Scientist: Which surface of the target, a biotin/lipoyl-binding protein from Flavobacteriaceae, does this 89-residue minibinder cover?

The target sequence is: MSDYLIAVNEDEIQVEKTAVEALDMVSIDSSNFHLLRDNKAFEVEVLATDFLNKTVKLSVNGNPYEVKIEDEYDQQVKEMGLFAVTAQKVNSIKAPMPGLIVDVMVTEGQEISEGTPLIVLSAMKMENIILSQGDGIVKSIEVKKDDAVEKGQLIIEME

The starting binder is: SKLDKKFLLLIFLKIARPNGVSITALMYVPFLERNYQKLLKMEKEEFEEIIKKAEKLAGDYKPYLKIIKKIKREHRAYQEYKKRKEKNQ

The two are predicted to dock like this:
Amino acid sequence: MSDYLIAVNEDEIQVEKTAVEALDMVSIDSSNFHLLRDNKAFEVEVLATDFLNKTVKLSVNGNPYEVKIEDEYDQQVKEMGLFAVTAQKVNSIKAPMPGLIVDVMVTEGQEISEGTPLIVLSAMKMENIILSQGDGIVKSIEVKKDDAVEKGQLIIEME
Amino acid sequence: SKLDKKFLLLIFLKIARPNGVSITALMYVPFLERNYQKLLKMEKEEFEEIIKKAEKLAGDYKPYLKIIKKIKREHRAYQEYKKRKEKNQ
């Protein structure tokens, strides 16, 4: 029988496909459900859904819960983080594609950590946030708002 | 009383179905959005295979279809931009 292994808040939970189907839950309306399990009744209210971020907020018998499913991307990023740690002897941030600088979110001398937003680059009618791949201190910023940049152009140099 | 995490997860998955969201779509479509910039760079054939899978998984769930539609538009625009830049070099 096909099962799902789902990561929830650092826990891996095995979910049998039939267990979801077997859950005795009846819709009262679009946000309210009645559920029976082990001869106990549960009143479930959906407070918020965000299926893009795989998060649901519930009230179960008046008690609030938030359920978030971690996806395979989060695991891949953890595995690839090893690559980012070893990426460069000199930390330089270069434009990943041609575009327009919409915002510069750091200043010279600023101490930054992995994941810190550095710039917003407009390309292909979307805004792309360029994140720091490691810790460091901003040495120089080679671009300003409204500059056009090309792929590989130096944007920020780190100490 | 505190509820176990598996029970809450089952409730989540059961709620997703009436919204048209399968478990596989939950795992795949958000992954594509998080890899948006990499998708733009893919060659047409590989990109189209990924998009066909995503559209099948999204079914009739409009928020996912909207994201996929945006990715398709931007891939086309990026590929045309890249061709123009190569032509001008």
């Amino acid at each position: 029988m096909s099962d799902y292994l789902i990561a929830v808040n650092e826990d891996e939970i095995q979910v049998e496909k039939t267990a979801v189907e077997a859950l005795d839950m009846v819709s009262i309306d679009s946000s309210n459900f009645h559920l029976l399990r082990d001869n106990k009744a549960f009143e479930v209210e959906v407070l918020a859904t965000d299926f893009l971020n795989k998060t649901v907020k519930l009230s179960v018998n008046g008690n609030p819960y938030e359920v978030k499913i971690e996806d395979e991307y989060d695991q891949q990023v953890k595995e690839m983080g090893l690559f980012a740690v070893t990426a460069q002897k000199v930390n330089s941030i270069k434009a990943p594609m041609p575009g327009l600088i919409v915002d510069v979110m750091v200043t010279e001398g600023q101490e930054i950590s992995e994941g810190t937003p550095l710039i917003v680059l407009s390309a292909m009618k979307m805004e792309n946030i360029i994140l720091s791949q490691g810790d460091g201190i901003v040495k120089s910023i080679e671009v300003k708002k409204d500059d056009a940049v090309e792929k590989g152009q130096l944007i920020i140099e780190m100490e | 009383s505190k509820l176990d995490k598996k029970f809450l997860l089952l409730i989540f998955l059961k709620i997703a179905r009436p919204n048209g969201v399968s478990i596989t779509a939950l795992m795949y479509v958000p992954f594509l959005e998080r890899n948006y910039q990499k998708l733009l760079k893919m060659e047409k054939e590989e990109f189209e295979e990924i998009i066909k899978k995503a559209e099948k998984l999204a079914g009739d769930y409009k928020p996912y279809l909207k994201i996929i539609k945006k990715i398709k538009r931007e891939h086309r625009a990026y590929q045309e931009y890249k061709k123009r830049k190569e032509k001008n070099q």

Colleague: Its first helix lies along a largely hydrophobic surface, formed mostly by strands and bordered by charged residues. The structures and binding outcomes we discuss are all computed, not measured.

Scientist: Binder Thr24, in the second helix, only grazes target Tyr4. Is binding lost with Thr24→Glu?

Colleague: No, the prediction is a gain. Glu24 rests against target Tyr4, hydrogen-bonds to it and forms a salt bridge with target Lys17. Extra reach and negative charge probably both help. This mutant becomes the current lead.

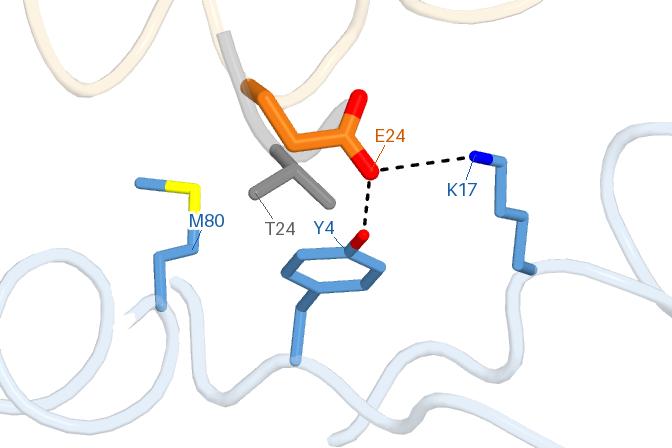
Thr24→Glu near target Tyr4, Lys17 and Met80, with the old side chain gray, the new one orange and target residues blue. Each close-up shows one of several predicted models, with close polar atoms joined by dashes; the discussion ignores those that don't recur across predictions.

Scientist: Binder Arg17, in the first helix, forms a salt bridge with target Glu21. Would Arg17→Tyr help or hurt the interaction?

Colleague: Neither, really, as modelled. Tyrosine trades the bridge for contact with target Val20, perhaps an even exchange. The current lead keeps arginine.

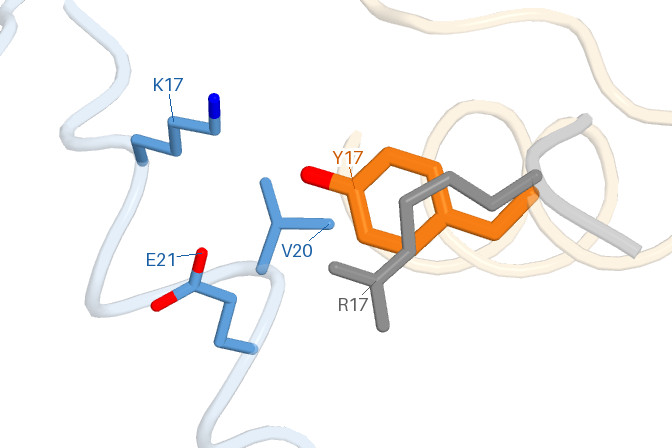
Arg17→Tyr beside target Lys17, Val20 and Glu21.

Scientist: Binder Tyr28 and Gln37, in the second helix, make no lasting target contact. What do Tyr28→Phe and Gln37→Asn together do to the strength of the complex?

Colleague: Nothing notable is predicted. Neither replacement engages the target, which may be why, and neither is kept.

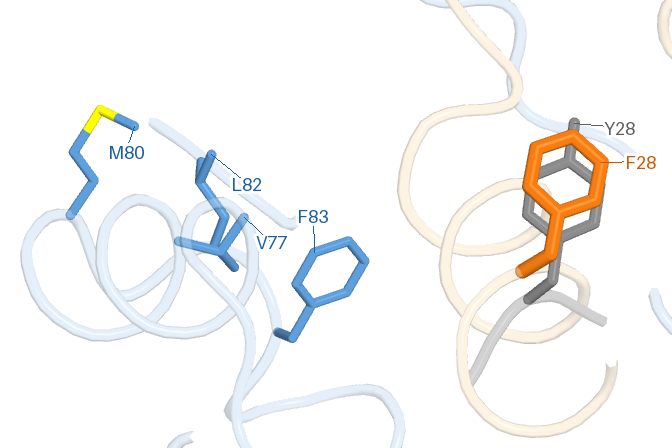
Tyr28→Phe with target Val77, Met80, Leu82 and Phe83.

Scientist: Binder Asn88, at the end of the fourth helix, also lacks a steady partner. Is Asn88→Met harmful or helpful?

Colleague: Neither, by the predictions. Methionine finds no lasting hold on the target either, so asparagine stays.

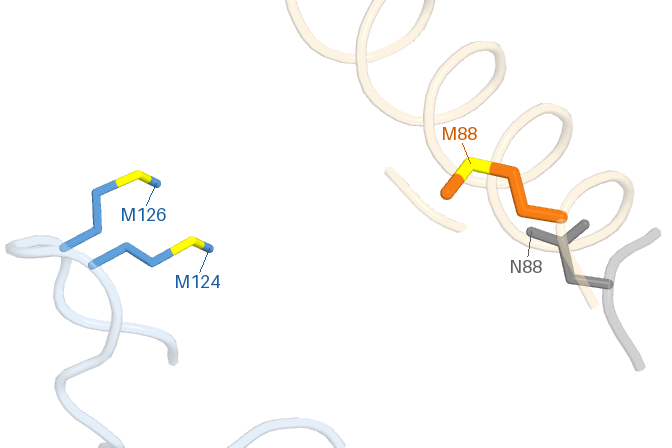
Asn88→Met with target Met124 and Met126.

Scientist: Binder Leu9, in the first helix, nestles among target Ile6, Val8, Ile13, Val15 and Ile69. Is binding better after Leu9→Met, or not?

Colleague: It's predicted to be worse. Methionine loses target Ile13, and binder Lys6 loses its hydrogen bond to the backbone of target Gln14. Branched leucine seems to fit this aliphatic patch better than a flexible chain, and it stays.

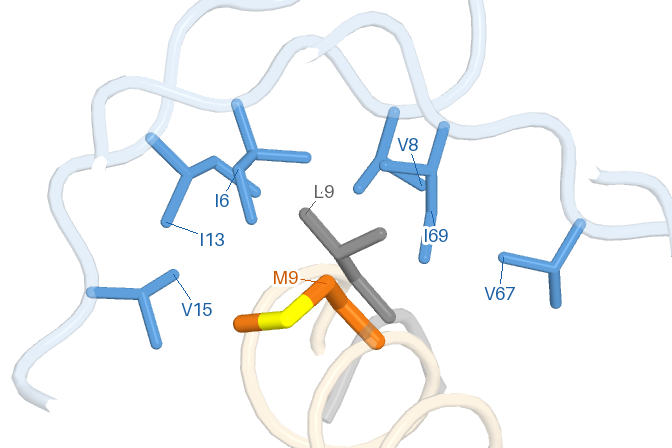
Leu9→Met among target Ile6, Val8, Ile13, Val15 and Ile69.

Scientist: Binder Met27, in the second helix, touches target Ile69, while binder Glu74, in the fourth, has no regular contact. Is binding lost with Met27→Leu plus Glu74→Tyr?

Colleague: No, predicted binding improves. Leu27 settles against target Tyr4 and Ile6. Tyr74 meets target Gly115 and Leu131 and hydrogen-bonds to Gln133, while binder Gln37 now reaches target Asn128 and Ile129. Hydrophobic packing at either site could be responsible, so neither substitution gets sole credit. Both enter the current lead.

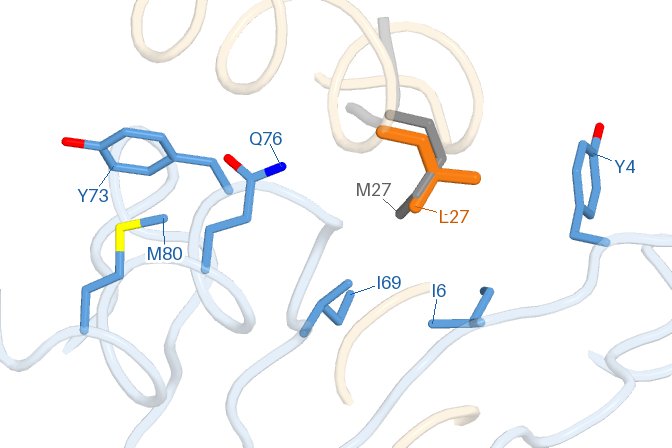
Met27→Leu near target Tyr4, Ile6, Ile69 and Tyr73.

Scientist: Binder Phe12, in the first helix, is surrounded by target Phe51, Lys54, Thr55, Val56, Val67 and Ile69. Would Phe12→Tyr help or hurt?

Colleague: Hurt, and badly, in the prediction. Tyrosine gains a hydrogen bond to the backbone of target Lys54 but loses Phe51. Accommodating a hydroxyl in this mostly nonpolar pocket probably costs more than the bond repays. Phenylalanine stays.

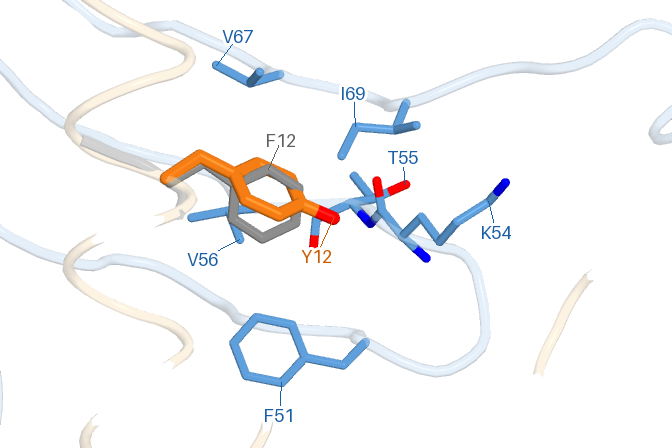
Phe12→Tyr among target Phe51, Lys54, Thr55, Val56, Val67 and Ile69.

Scientist: Binder Gln37 now lies against target Asn128 and hydrogen-bonds to the backbone of Ile129. What does Gln37→Thr do to the strength of the complex?

Colleague: Nothing notable, as computed. The shorter threonine gives up both contacts, suggesting they contribute little. The current lead keeps glutamine.

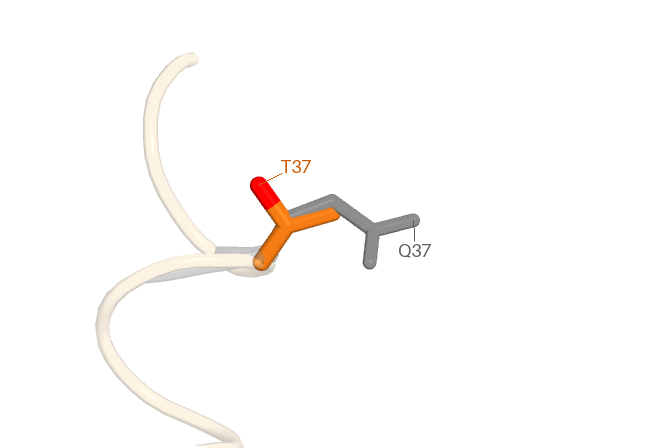
Gln37→Thr, with the old binder laid onto the new pose and no target residue close enough to draw.

Scientist: Binder Val21, in the loop after the first helix, touches target Phe51. Binder Tyr81, in the fourth helix, touches target Met105 and Val120. Is Val21→Glu with Tyr81→Phe harmful or helpful?

Colleague: Very harmful, according to the predictions. The binder shifts, its Glu21 has no steady partner, and its Phe81 moves to target Leu131. A charge may be unwelcome beside the target's Phe51 ring, but the lost tyrosine hydroxyl could matter too. Neither substitution is kept.

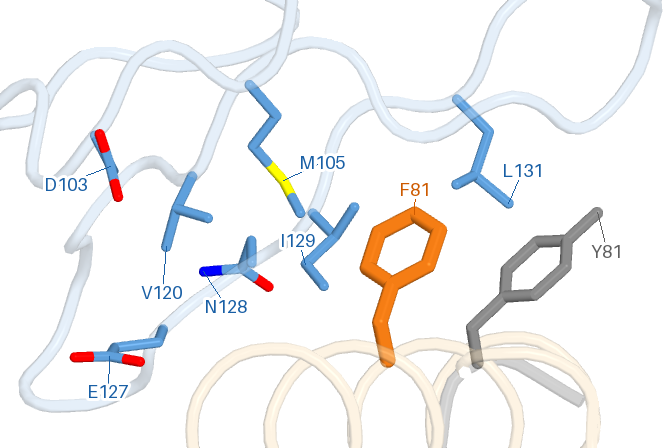
Tyr81→Phe near target Asp103, Met105, Val120 and Leu131.

Scientist: Binder Tyr64, in the fourth helix, leans on target Phe51 and Leu52 and hydrogen-bonds to the Phe51 backbone. Is binding lost with Tyr64→Pro?

Colleague: Yes, predicted binding declines sharply. No reliable bound arrangement emerges, so there are no new contacts to interpret. Proline lacks the aromatic ring and hydroxyl, and may also distort the helix. Tyrosine stays.

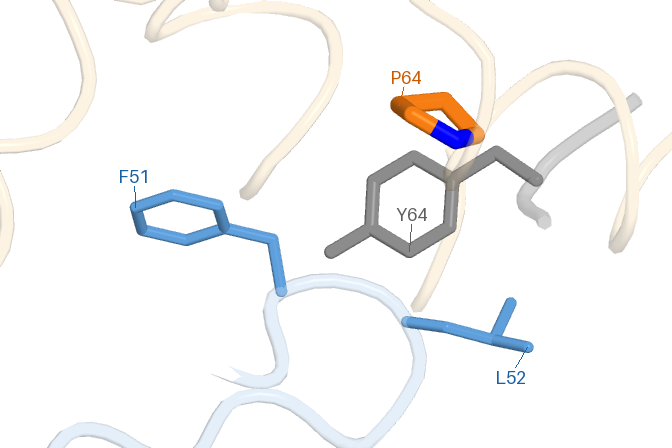
Tyr64→Pro with target Phe51 and Leu52.

Scientist: Binder Pro18, late in the first helix, has no consistent target contact. Would Pro18→Phe help or hurt?

Colleague: Help, as modelled. The ring lies against target Met25 and Phe33, and binder Ile15 also picks up Met25. A few contacts elsewhere drop away, but covering this hydrophobic patch plausibly outweighs them, and removing proline may ease the helix. This mutant becomes the current lead.

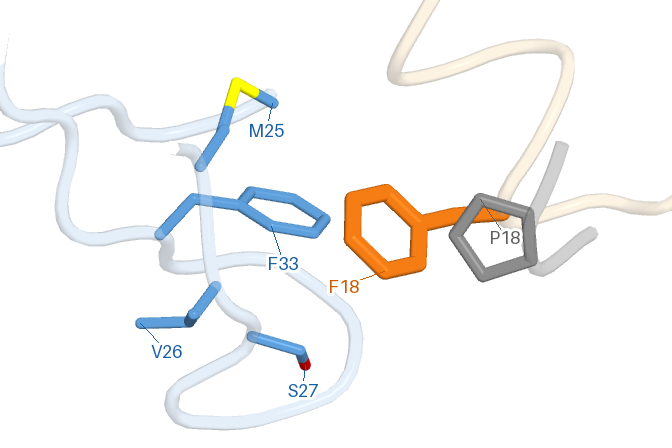
Pro18→Phe beside target Met25, Val26, Ser27 and Phe33.

Scientist: Binder Arg17 still pairs with target Glu21. What does Arg17→Lys do to the strength of the complex?

Colleague: Nothing notable is expected. Lysine keeps the charge but only brushes target Glu21, so the bridge looks dispensable. The substitution isn't carried forward.

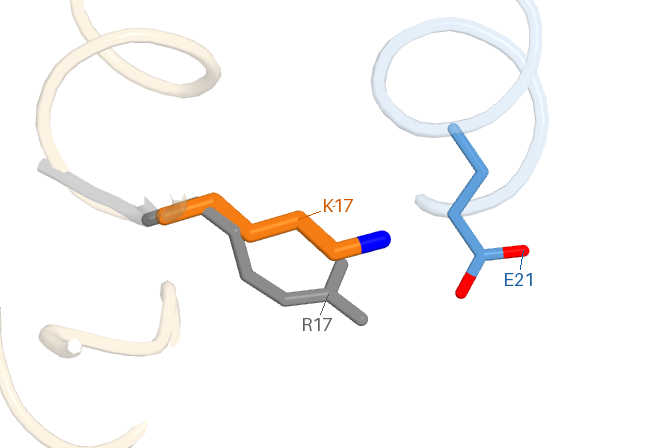
Arg17→Lys with target Glu21.

Scientist: Binder Lys2, in the opening loop, just skims target Tyr65. Is Lys2→Met harmful or helpful?

Colleague: Neither, the predictions suggest. Methionine makes the same glancing contact, probably too peripheral to matter. Lysine stays.

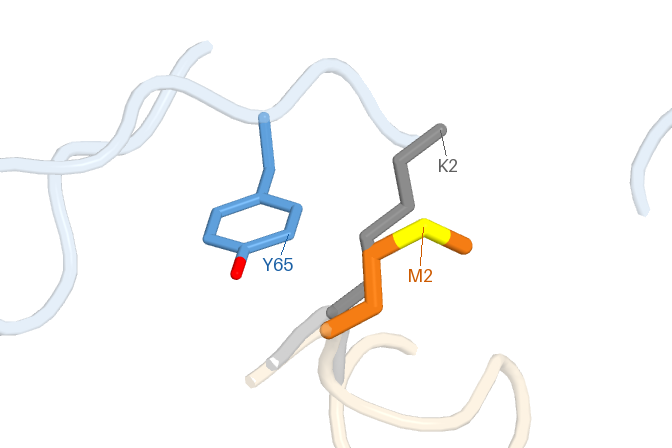
Lys2→Met with target Tyr65.

Scientist: In the current lead, binder Tyr64 holds target Phe51 through packing and a backbone hydrogen bond. Is binding better after Tyr64→Ile, or not?

Colleague: It's predicted to be far worse. Isoleucine touches target Leu52 instead, and binder Phe12 loses Phe51 as well. Like proline, isoleucine offers neither an aromatic ring nor a hydroxyl, so the position seems to need more than a hydrophobic side chain. Tyrosine is retained.

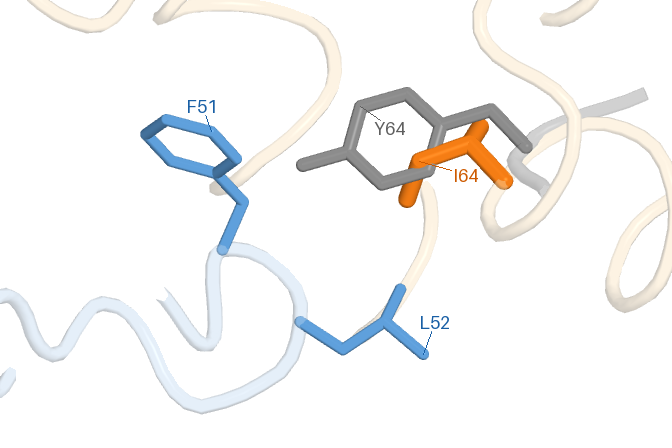
Tyr64→Ile with target Phe51 and Leu52.

Scientist: Binder Leu3, in the opening loop, rests on target Val60 and Tyr65, and binder Phe18 covers target Met25 and Phe33. Is binding lost with Leu3→Trp plus Phe18→Ser?

Colleague: Yes, computed binding declines. Trp3 leaves both partners and merely grazes target Arg37, while Ser18 keeps only target Phe33. Tryptophan may be too bulky and serine too small and polar, though their effects can't be separated. Both are dropped.

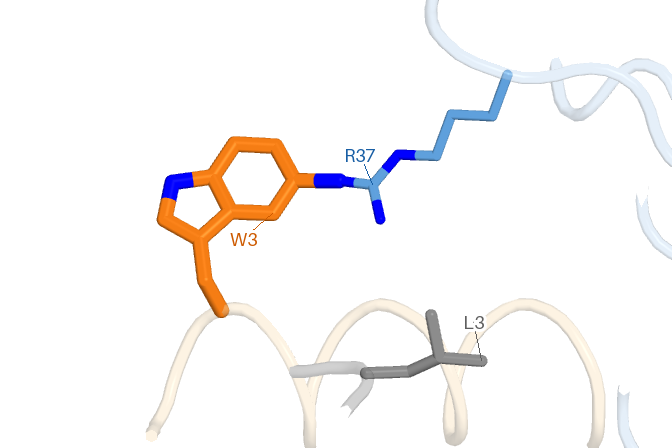
Leu3→Trp near target Arg37, with the old binder laid onto the new pose.

Scientist: Back at the salt bridge between binder Arg17 and target Glu21, would Arg17→Gln help or hurt?

Colleague: Neither, really, in the prediction. Glutamine loses the bridge and scarcely reaches target Val20. With tyrosine and lysine also tolerated, this position appears to need no particular charge. Arginine remains.

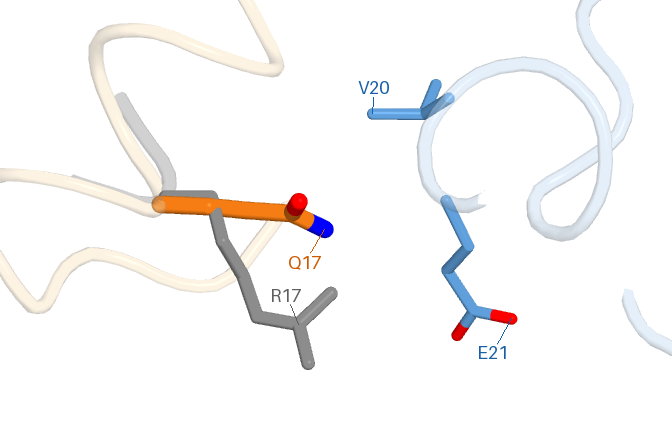
Arg17→Gln beside target Val20 and Glu21.

Scientist: Binder Asn19, in the first helix, touches target Phe51. Binder Arg34, in the second, contacts target Tyr73, forms a salt bridge with Asp74 and hydrogen-bonds to the Leu52 backbone, though it sits near the target's positive Lys54. What do Asn19→Leu and Arg34→Tyr do to the strength of the complex?

Colleague: They're predicted to weaken it. Leu19 still touches target Phe51, while Tyr34 exchanges arginine's network for contact with target Val77 and a hydrogen bond to Asn53. Losing that network is a plausible cause, but Leu19 could contribute. Neither is kept.

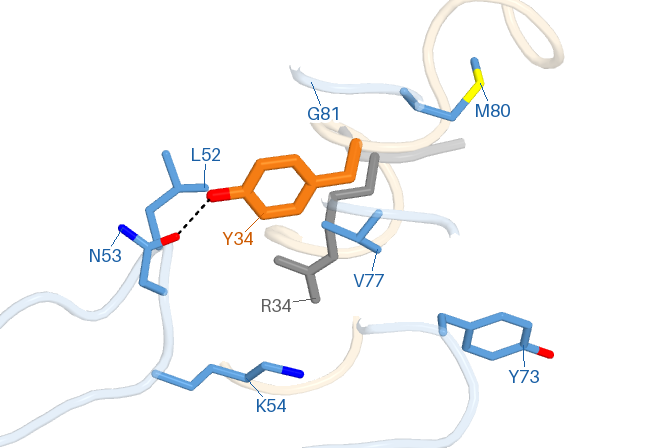
Arg34→Tyr near target Leu52, Asn53, Lys54, Tyr73 and Val77.

Scientist: Which design ranks best overall?

Colleague: The one carrying Pro18→Phe, Thr24→Glu, Met27→Leu and Glu74→Tyr, which is predicted to bind far better than the starting binder.

Its sequence is: SKLDKKFLLLIFLKIARFNGVSIEALLYVPFLERNYQKLLKMEKEEFEEIIKKAEKLAGDYKPYLKIIKKIKRYHRAYQEYKKRKEKNQ

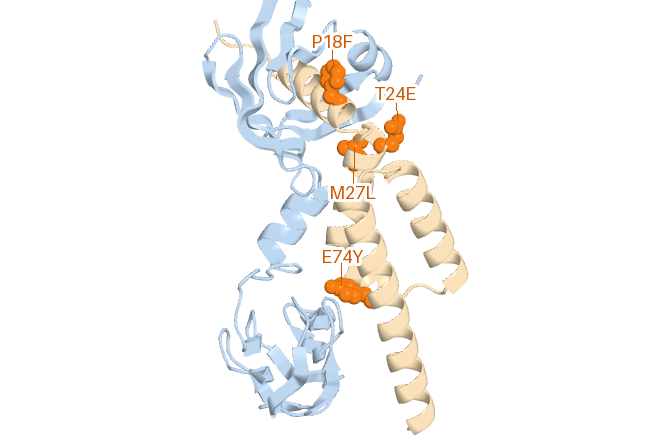
The whole final complex, with the target pale blue, the binder pale orange and side chains that differ from the start as orange spheres.

Scientist: So what does this target want from a binder?

Colleague: The predictions favor a closely fitting hydrophobic face on the first helix, with binder Leu9 in the aliphatic patch, Phe12 in its pocket and Phe18 over target Met25 and Phe33. They favor binder Tyr64 for holding target Phe51 by ring and hydroxyl, and binder Glu24 for reaching target Tyr4 and Lys17. Binder Leu27 and Tyr74 are favored as a pair.

On the binder, they disfavor methionine at 9, an added hydroxyl at 12, and proline or isoleucine at 64. The double mutants suggest, less firmly, keeping Leu3, nonpolar Val21 and Arg34. Positions 2, 17, 28, 37 and 88 tolerate the substitutions tried. Above all, the predictions favor preserving the packing around target Phe51, since every large decline involves changing a residue that touches it.